Mutations at the interface of a nanobody designed against a Blautia response regulator

The target was a response regulator of the LytR/AlgR family from Blautia, or possibly one domain of it: MDITYVENIGRNVRYNLQSGRKIEAGRRNGTFEEVVAPLADEKEFVQTHKSFFVNLKYIKSIRENHVLLDNGTEIPVAKRRKTELQNKYMAYTFGDEII

The starting nanobody, numbered sequentially along its chain, was: QVQLQESGGGLVQAGGSLRLSCTASGRTFILNFDGWFRQAPGKDREFVAAIYVNDGQADNAGSVKGRFTISRDNAKNTVYLQMNSLKPEDTAVYYCAAVEELPDGPKRRKRYWGQGTQVTVSS

Computed backbone of the complex, before any changes:
């Protein structure tokens, strides 16, 4: 199961798979951050917005107010999260090693 | 094989401007993105600006937004960083970088770094 992004919709959580399949996790118990916390421990995910948690592997580009995914989906980026997103994406893209 | 060569660095007074160039030899049209990074003495390398090859969109670090502009000339295989309103804290070695997505596997990427060009901004 390869997740491209996770979305909070009201009290429900949707897992969007690379295949295009969507898994509805039903009514969440706890905050969105608490529900996605197991994925947050993995290096390849970043929260771009209070309602969106994105797999760095599938980011095609970072725009002013959103990320564009490989499949053309646009995911919002909150202003206060932009710098962290840039840093994580660049570390993922270029690795941890500095020339 | 891709090699990147930076040029255009130097000494400039605060408030001045410089234009950096990064030319790729052996570059293909498959590169997904080019970027500029910088590293001041004793500090970690930091992101400065990126341009995405497929749609020409740019993204800048907050610390340089409004002052630095990244652009690309595809015919010359060259990426530019126009640096205006330079400040002493912009003093660093500037590196260009590129990412090539390889066609022969799922999400295979190859990373390229230039050797760096020194920019020194005097007060």

Nothing here rests on a binding experiment, as every structure and outcome was computed.

The first mutant, Asp59Ser + Arg111Phe, scored far below the starting design. The binder's Asp59, in CDR2, had formed a salt bridge with target Lys82, hydrogen-bonded to Gln86 and rested against Ile62. Its Arg111, in CDR3, had bonded to the backbone of target Thr93 while lying against Thr93 and Phe94. The mutant could not be placed reliably on the target, and the starting sequence remained the working design.

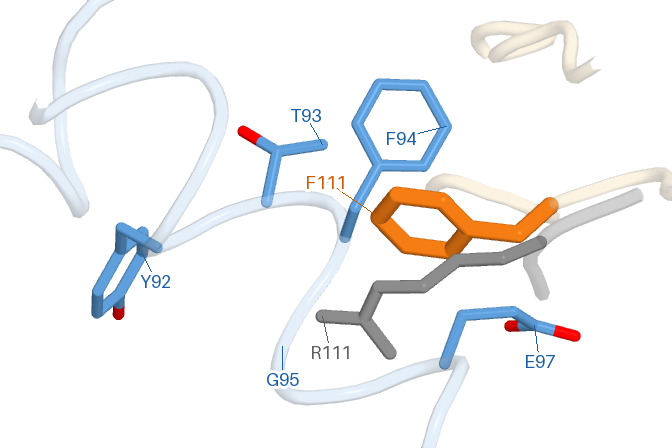
Arg111Phe is shown near target Tyr92 to Gly95, with the old side chain gray, the new one orange and target residues blue. In every panel, a dashed line is a polar contact in that particular model; only those that persist from model to model count as bonds in the text.

Asp59Ser alone was predicted to be harmful, and again gave no dependable complex. Serine is short and uncharged, so it probably could not replace the links to target Lys82 and Gln86. The setback was smaller than before, suggesting that Arg111Phe had added a cost of its own.

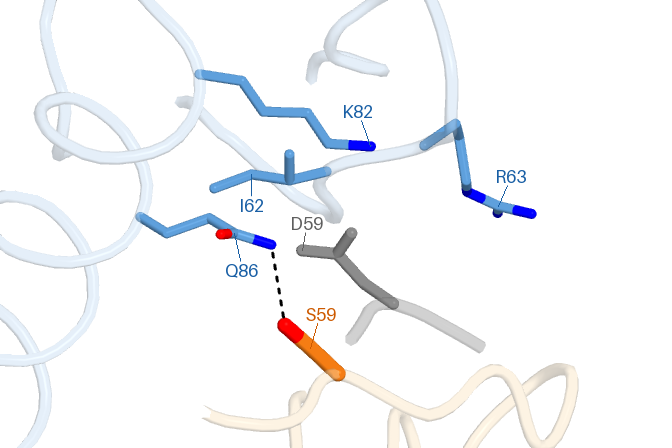
Asp59Ser is shown with target Ile62, Arg63, Lys82 and Gln86.

Phe33Lys, in CDR1, was expected to help greatly and gave the new working design. The phenylalanine had lain against Met90, Thr93 and Phe94 on a target helix. Lysine retained the latter two contacts and hydrogen-bonded to Thr93, perhaps because it combines a flexible hydrocarbon stem with a polar tip. Elsewhere, binder Ala50 and Asp59 reached target Met90, and binder Arg111 bonded to the backbone of target Tyr92. The salt bridge to target Lys82 was lost, as was the packing of binder Tyr52 against target Ile62.

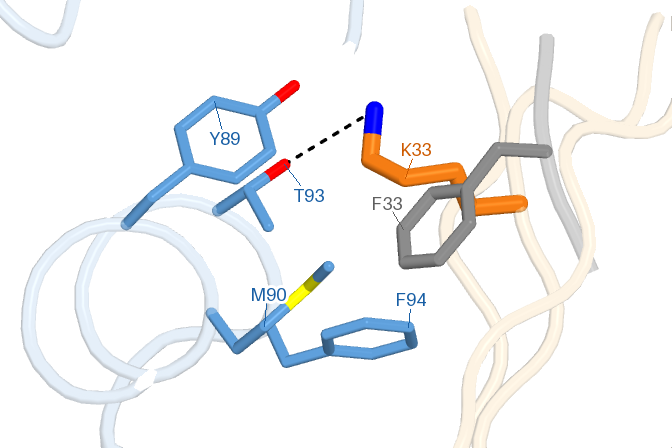
Phe33Lys is shown with target Tyr89, Met90, Thr93 and Phe94.

On this background, Asp59Gln + Arg111Trp was far inferior by the score. The mutations replaced the binder's hydrogen-bonding partners for target Gln86 and for the backbone of target Tyr92 and Thr93. Glutamine may have been too long, or tryptophan too bulky, but no trustworthy model emerged to distinguish these possibilities.

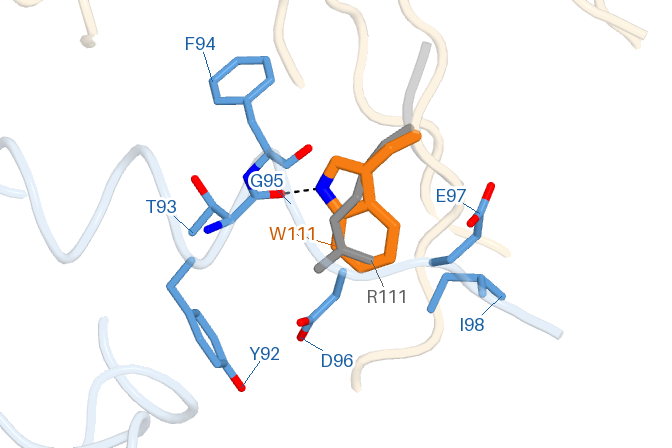
Arg111Trp is shown beside the target stretch from Tyr92 to Ile98.

Gly35Leu + Asp59Phe was expected to be a much weaker binder. The binder's Gly35 had only grazed target Phe94, whereas its Asp59 had touched target Ile62 and Met90 and bonded to Gln86. A phenyl ring cannot make that bond, and leucine may have crowded the interface, although the mutant's placement was too uncertain to tell.

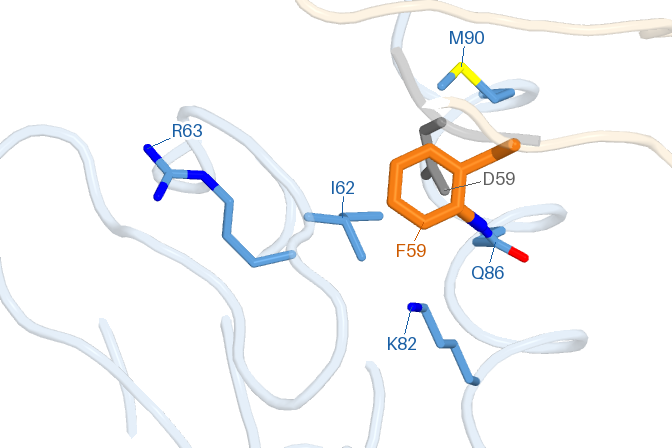
Asp59Phe is shown among target Ile62, Arg63, Lys82, Gln86 and Met90.

The CDR2 mutant Tyr52Arg + Asn54Thr + Asp55Trp scored far below the working design. Binder Tyr52 had contacted target Ser61 and bonded to the Ile62 backbone, binder Asn54 had brushed target Lys60, and binder Asp55 had paired with target Arg63. No reliable complex was obtained. Adding a positive charge and removing a negative one plausibly suited this basic stretch poorly.

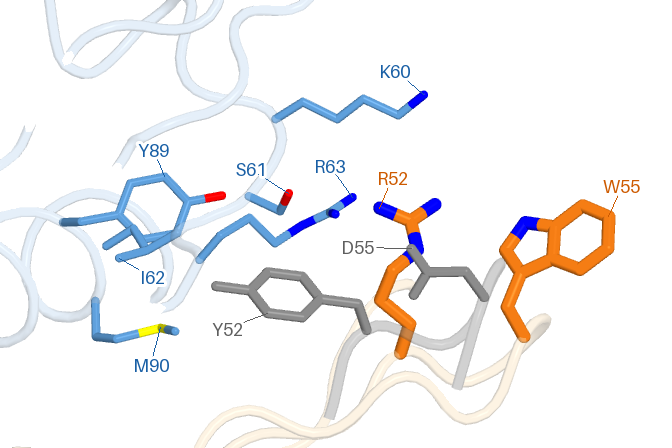
Tyr52Arg and Asp55Trp are shown with target Lys60 to Arg63, Tyr89 and Met90.

Asp55Glu + Gln57Asn, in the same loop, was predicted to be helpful and joined the working design. Both old residues had engaged target Arg63. The longer Glu55 instead lay along target Lys60 and Ser61, while the shorter Asn57 hydrogen-bonded to Ser61 and the Ile62 backbone on that strand. Binder Tyr52 traded its backbone bond for packing against target Ile62 and Tyr89, and the salt bridge to target Lys82 returned, although binder Lys33 lost its bond to target Thr93 and its contact with Phe94. A closer fit to the strand may explain the gain, which could not be assigned to either mutation.

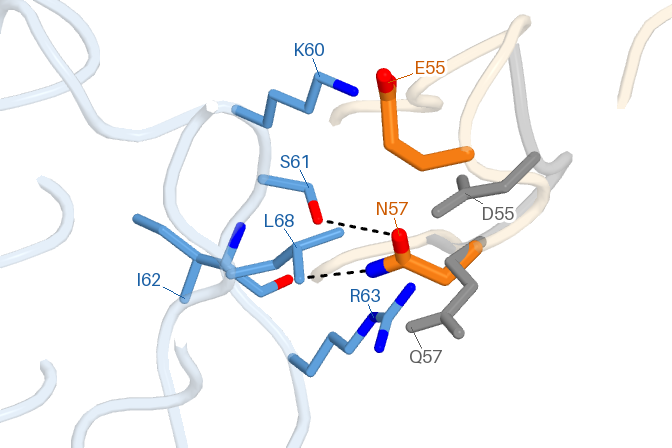
Asp55Glu and Gln57Asn are shown near target Lys60 to Arg63 and Leu68, with the old binder superimposed on the new pose.

Tyr52Phe was expected to hurt severely. Without its hydroxyl, the ring left target Ser61 and Ile62 and settled against Tyr89 and Met90. Binder Asn57 lost both hydrogen bonds, and binder Glu55 parted from target Ser61. Other binder residues gained contacts with target Met90 and Phe94, but these additions on the helix apparently did not compensate for releasing the strand.

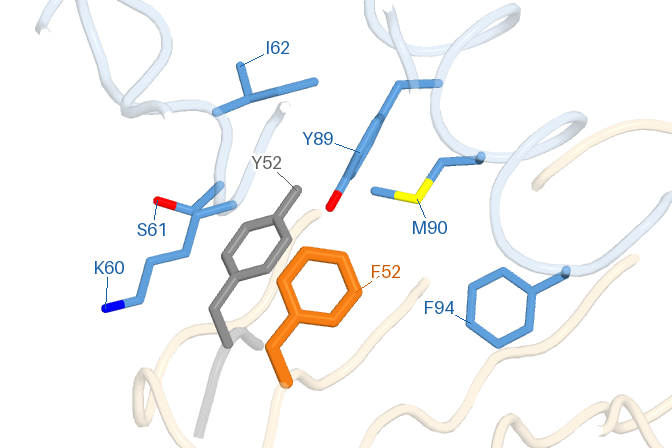
Tyr52Phe is shown with target Lys60 to Ile62, Tyr89, Met90 and Phe94.

Asp34Tyr + Lys107Asp + Arg109Glu scored about level with the working design and was not kept. Binder positions 34 and 109 only skimmed the target before and after, while position 107 lost its contact with target Lys57. Binder Tyr52 regained a bond to the target backbone as binder Trp113 lost one. Tolerance of two charge reversals suggested that the mutated sites were peripheral in this design.

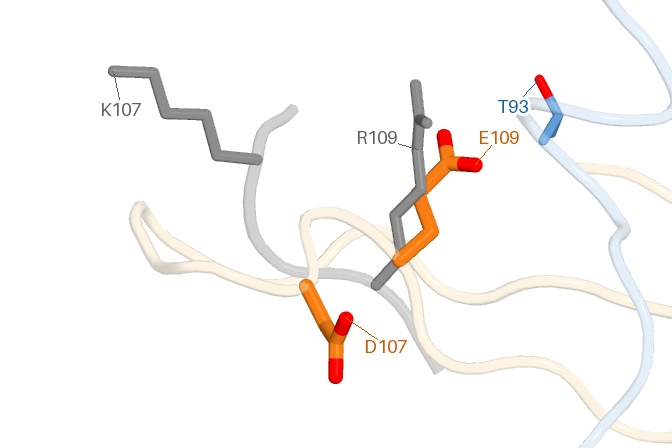
Lys107Asp and Arg109Glu are shown near target Thr93, with the old binder superimposed on the new pose.

Asp59Tyr + Val99Asn was predicted to be very harmful, and its binding mode was unresolved. It removed the carboxylate serving target Lys82 and Gln86, and put a polar amide where valine had met target Thr93 and Phe94. Either could have been costly, though every replacement of binder Asp59 had accompanied a decline.

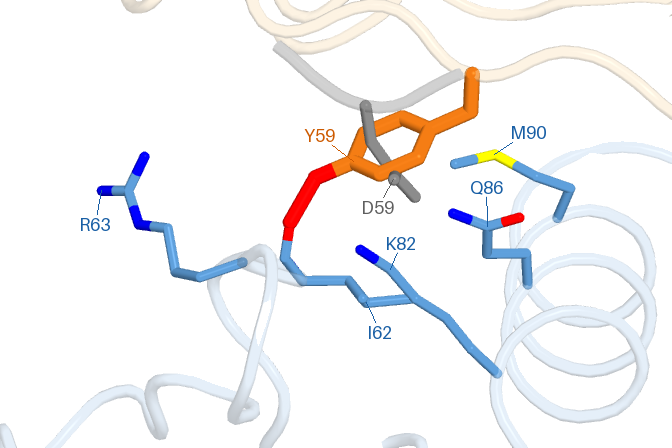
Asp59Tyr is shown with target Ile62, Arg63, Lys82, Gln86 and Met90.

Ala50Val was predicted to be harmless, but brought no clear advantage and was set aside. Valine kept alanine's contact with target Met90 and also reached Phe94, suggesting room for a slightly larger nonpolar group. Around target Ile62, binder Tyr52 gained a backbone bond and binder Asp59 lost its packing.

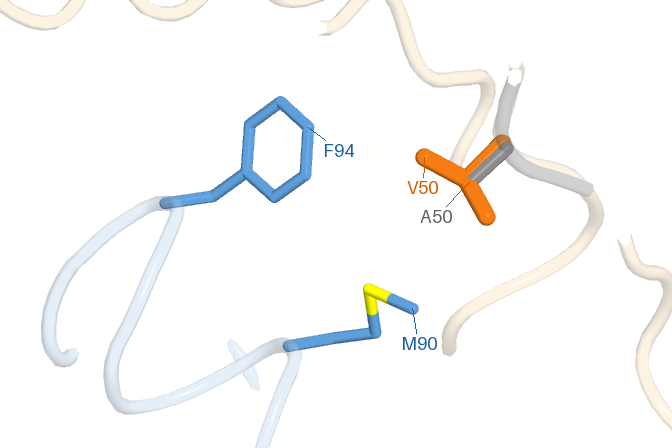
Ala50Val is shown with target Met90 and Phe94.

Thr28Ser left the score essentially unchanged and was not adopted. Neither side chain at this CDR1 position made lasting contact with the target, consistent with a conservative exchange outside the interface.

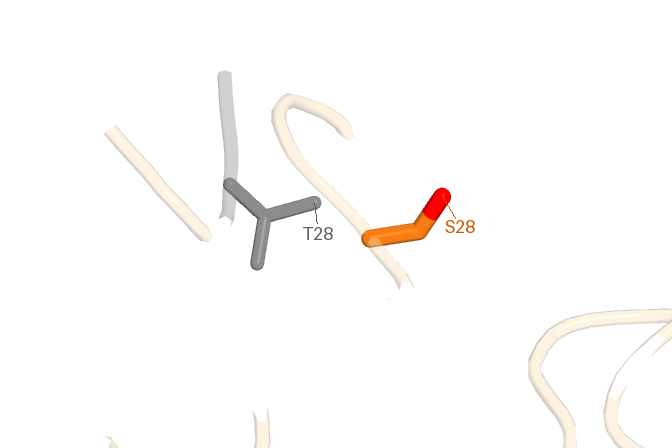
Thr28Ser is shown with the old binder superimposed on the new pose and no target residue near enough to draw.

Val99Gly + Pro106Leu was inferior by the score. Glycine scarcely reached target Phe94, where valine had pressed against both Thr93 and Phe94, and binder position 106 had no stable contact in either form. Binder Tyr52 and Lys107 also slipped from target Ile62 and Lys57, respectively. Lost packing at position 99 seemed the likelier cause, but was not isolated.

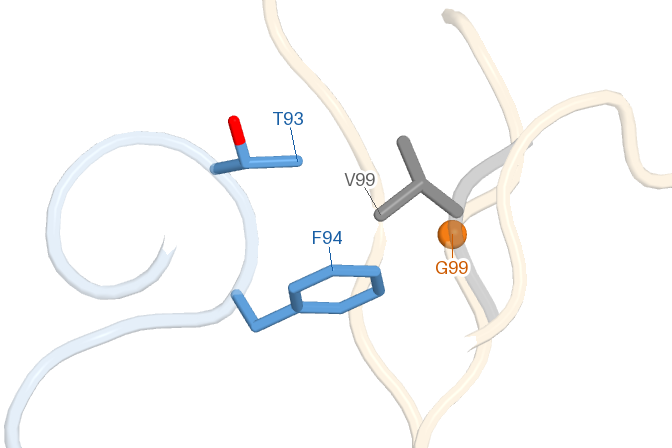
Val99Gly is shown with target Thr93 and Phe94.

A much weaker binder was expected from Glu55Gly + Arg111Asp, for which no convincing arrangement was found. Glycine removed the side chain that had lain along target Lys60 and Ser61. Aspartate, unlike arginine, cannot donate side-chain hydrogen bonds to the backbone carbonyls of target Tyr92 and Thr93, and was probably a poor match for the end of that helix.

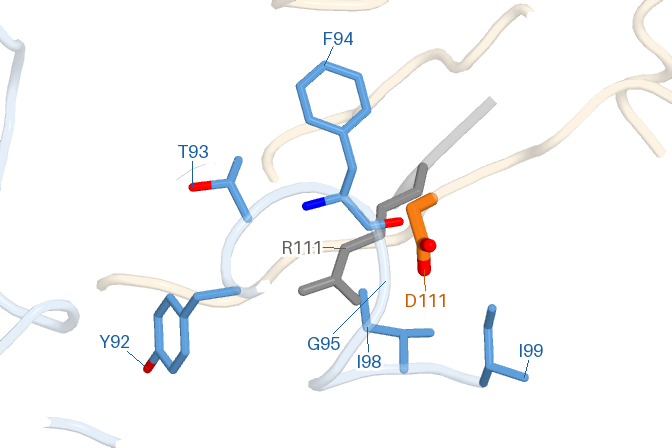
Arg111Asp is shown with target Tyr92 to Gly95, Ile98 and Ile99.

Tyr52Val + Val99Ala scored far below the working design. Binder Val52 made only glancing contact with target Lys60 and Ser61, and binder Ala99 kept target Phe94 but lost Thr93. As with Tyr52Phe, binder Asn57 lost both bonds to the strand. New links from binder Glu55 to target Lys60 and from binder Lys33 to target Tyr89 were seemingly not enough.

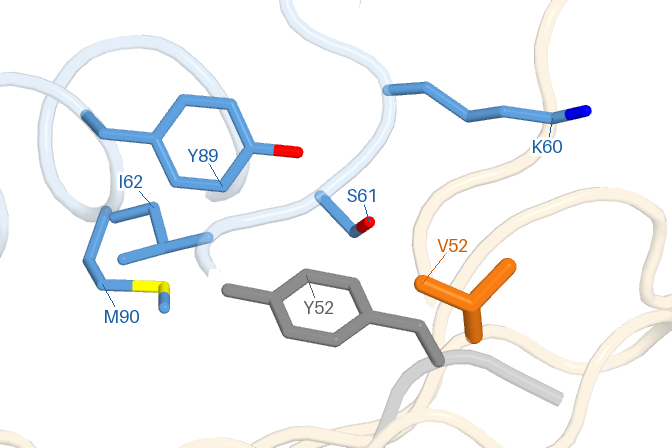
Tyr52Val is shown with target Lys60 to Ile62, Tyr89 and Met90.

Leu102Pro was expected neither to help nor to hurt, so the working design stood. Neither residue steadily touched the target. Indirect changes appeared to matter little overall: binder Lys33 and Arg45 gained contacts with target Tyr89 and Asp96, respectively, while binder Lys107 left target Lys57.

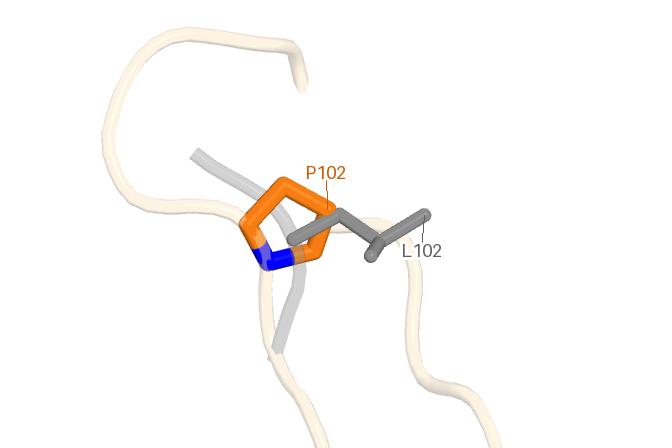
Leu102Pro is shown with no target residue near enough to draw.

Ala50Val + Tyr52Phe + Leu102Pro scored above the working design and replaced it, although individually two of these mutations had been neutral and one strongly unfavorable. Binder Phe52 now held the tyrosine's contacts with target Ser61, Ile62 and Tyr89, and binder Asn57 kept its bonds. Binder Val50 covered target Met90 and Phe94, perhaps preventing the ring from drifting toward Met90. In CDR3, Pro106 replaced Lys107 against target Lys57, and binder Arg109 bonded to the backbone of target Tyr92, while binder Trp113 lost its bond to the backbone of target Phe94. Pro102 may therefore have contributed by reshaping that loop.

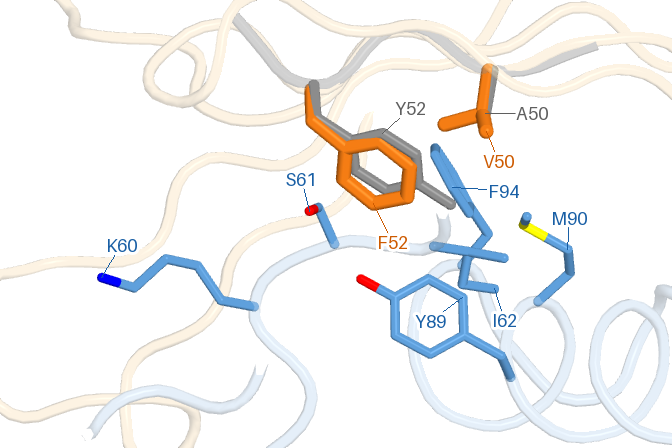
Tyr52Phe and Ala50Val are shown with target Lys60 to Ile62, Tyr89, Met90 and Phe94.

The best design overall carried Phe33Lys + Ala50Val + Tyr52Phe + Asp55Glu + Gln57Asn + Leu102Pro and scored far above the starting nanobody. Its sequence was: QVQLQESGGGLVQAGGSLRLSCTASGRTFILNKDGWFRQAPGKDREFVAVIFVNEGNADNAGSVKGRFTISRDNAKNTVYLQMNSLKPEDTAVYYCAAVEEPPDGPKRRKRYWGQGTQVTVSS

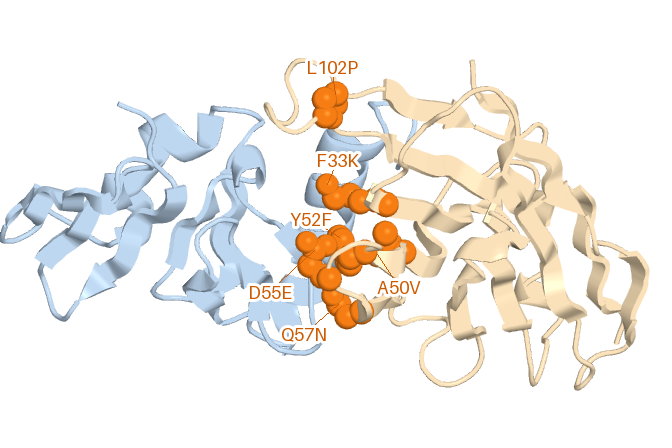
The whole final complex is shown with the target pale blue, the binder pale orange and the side chains that differ from the start as orange spheres.

Taken together, the predictions favored a binder that held the target's helix and its Lys60 to Ile62 strand at once. The helix patch formed by target Met90 and Phe94 was covered by nonpolar binder residues: Phe37, Phe47, Val50, Ala97, Val99 and Trp113. Around it, the favored binder side chains were lysine rather than phenylalanine at 33, beside target Thr93; aspartate at 59, for target Lys82 and Gln86; and arginine at 111, for the backbone at the helix end. Along the strand, the predictions preferred binder Glu55 and Asn57 together, with an aromatic ring at 52, where phenylalanine was favorable only in the company of Val50 and Pro102. They argued against replacing binder Asp59 and, on evidence from combined mutations, against replacing Arg111, making position 99 smaller or polar, or giving up the ring at 52. Extra contacts on the helix were not favored when they came at the expense of hydrogen bonds to the strand.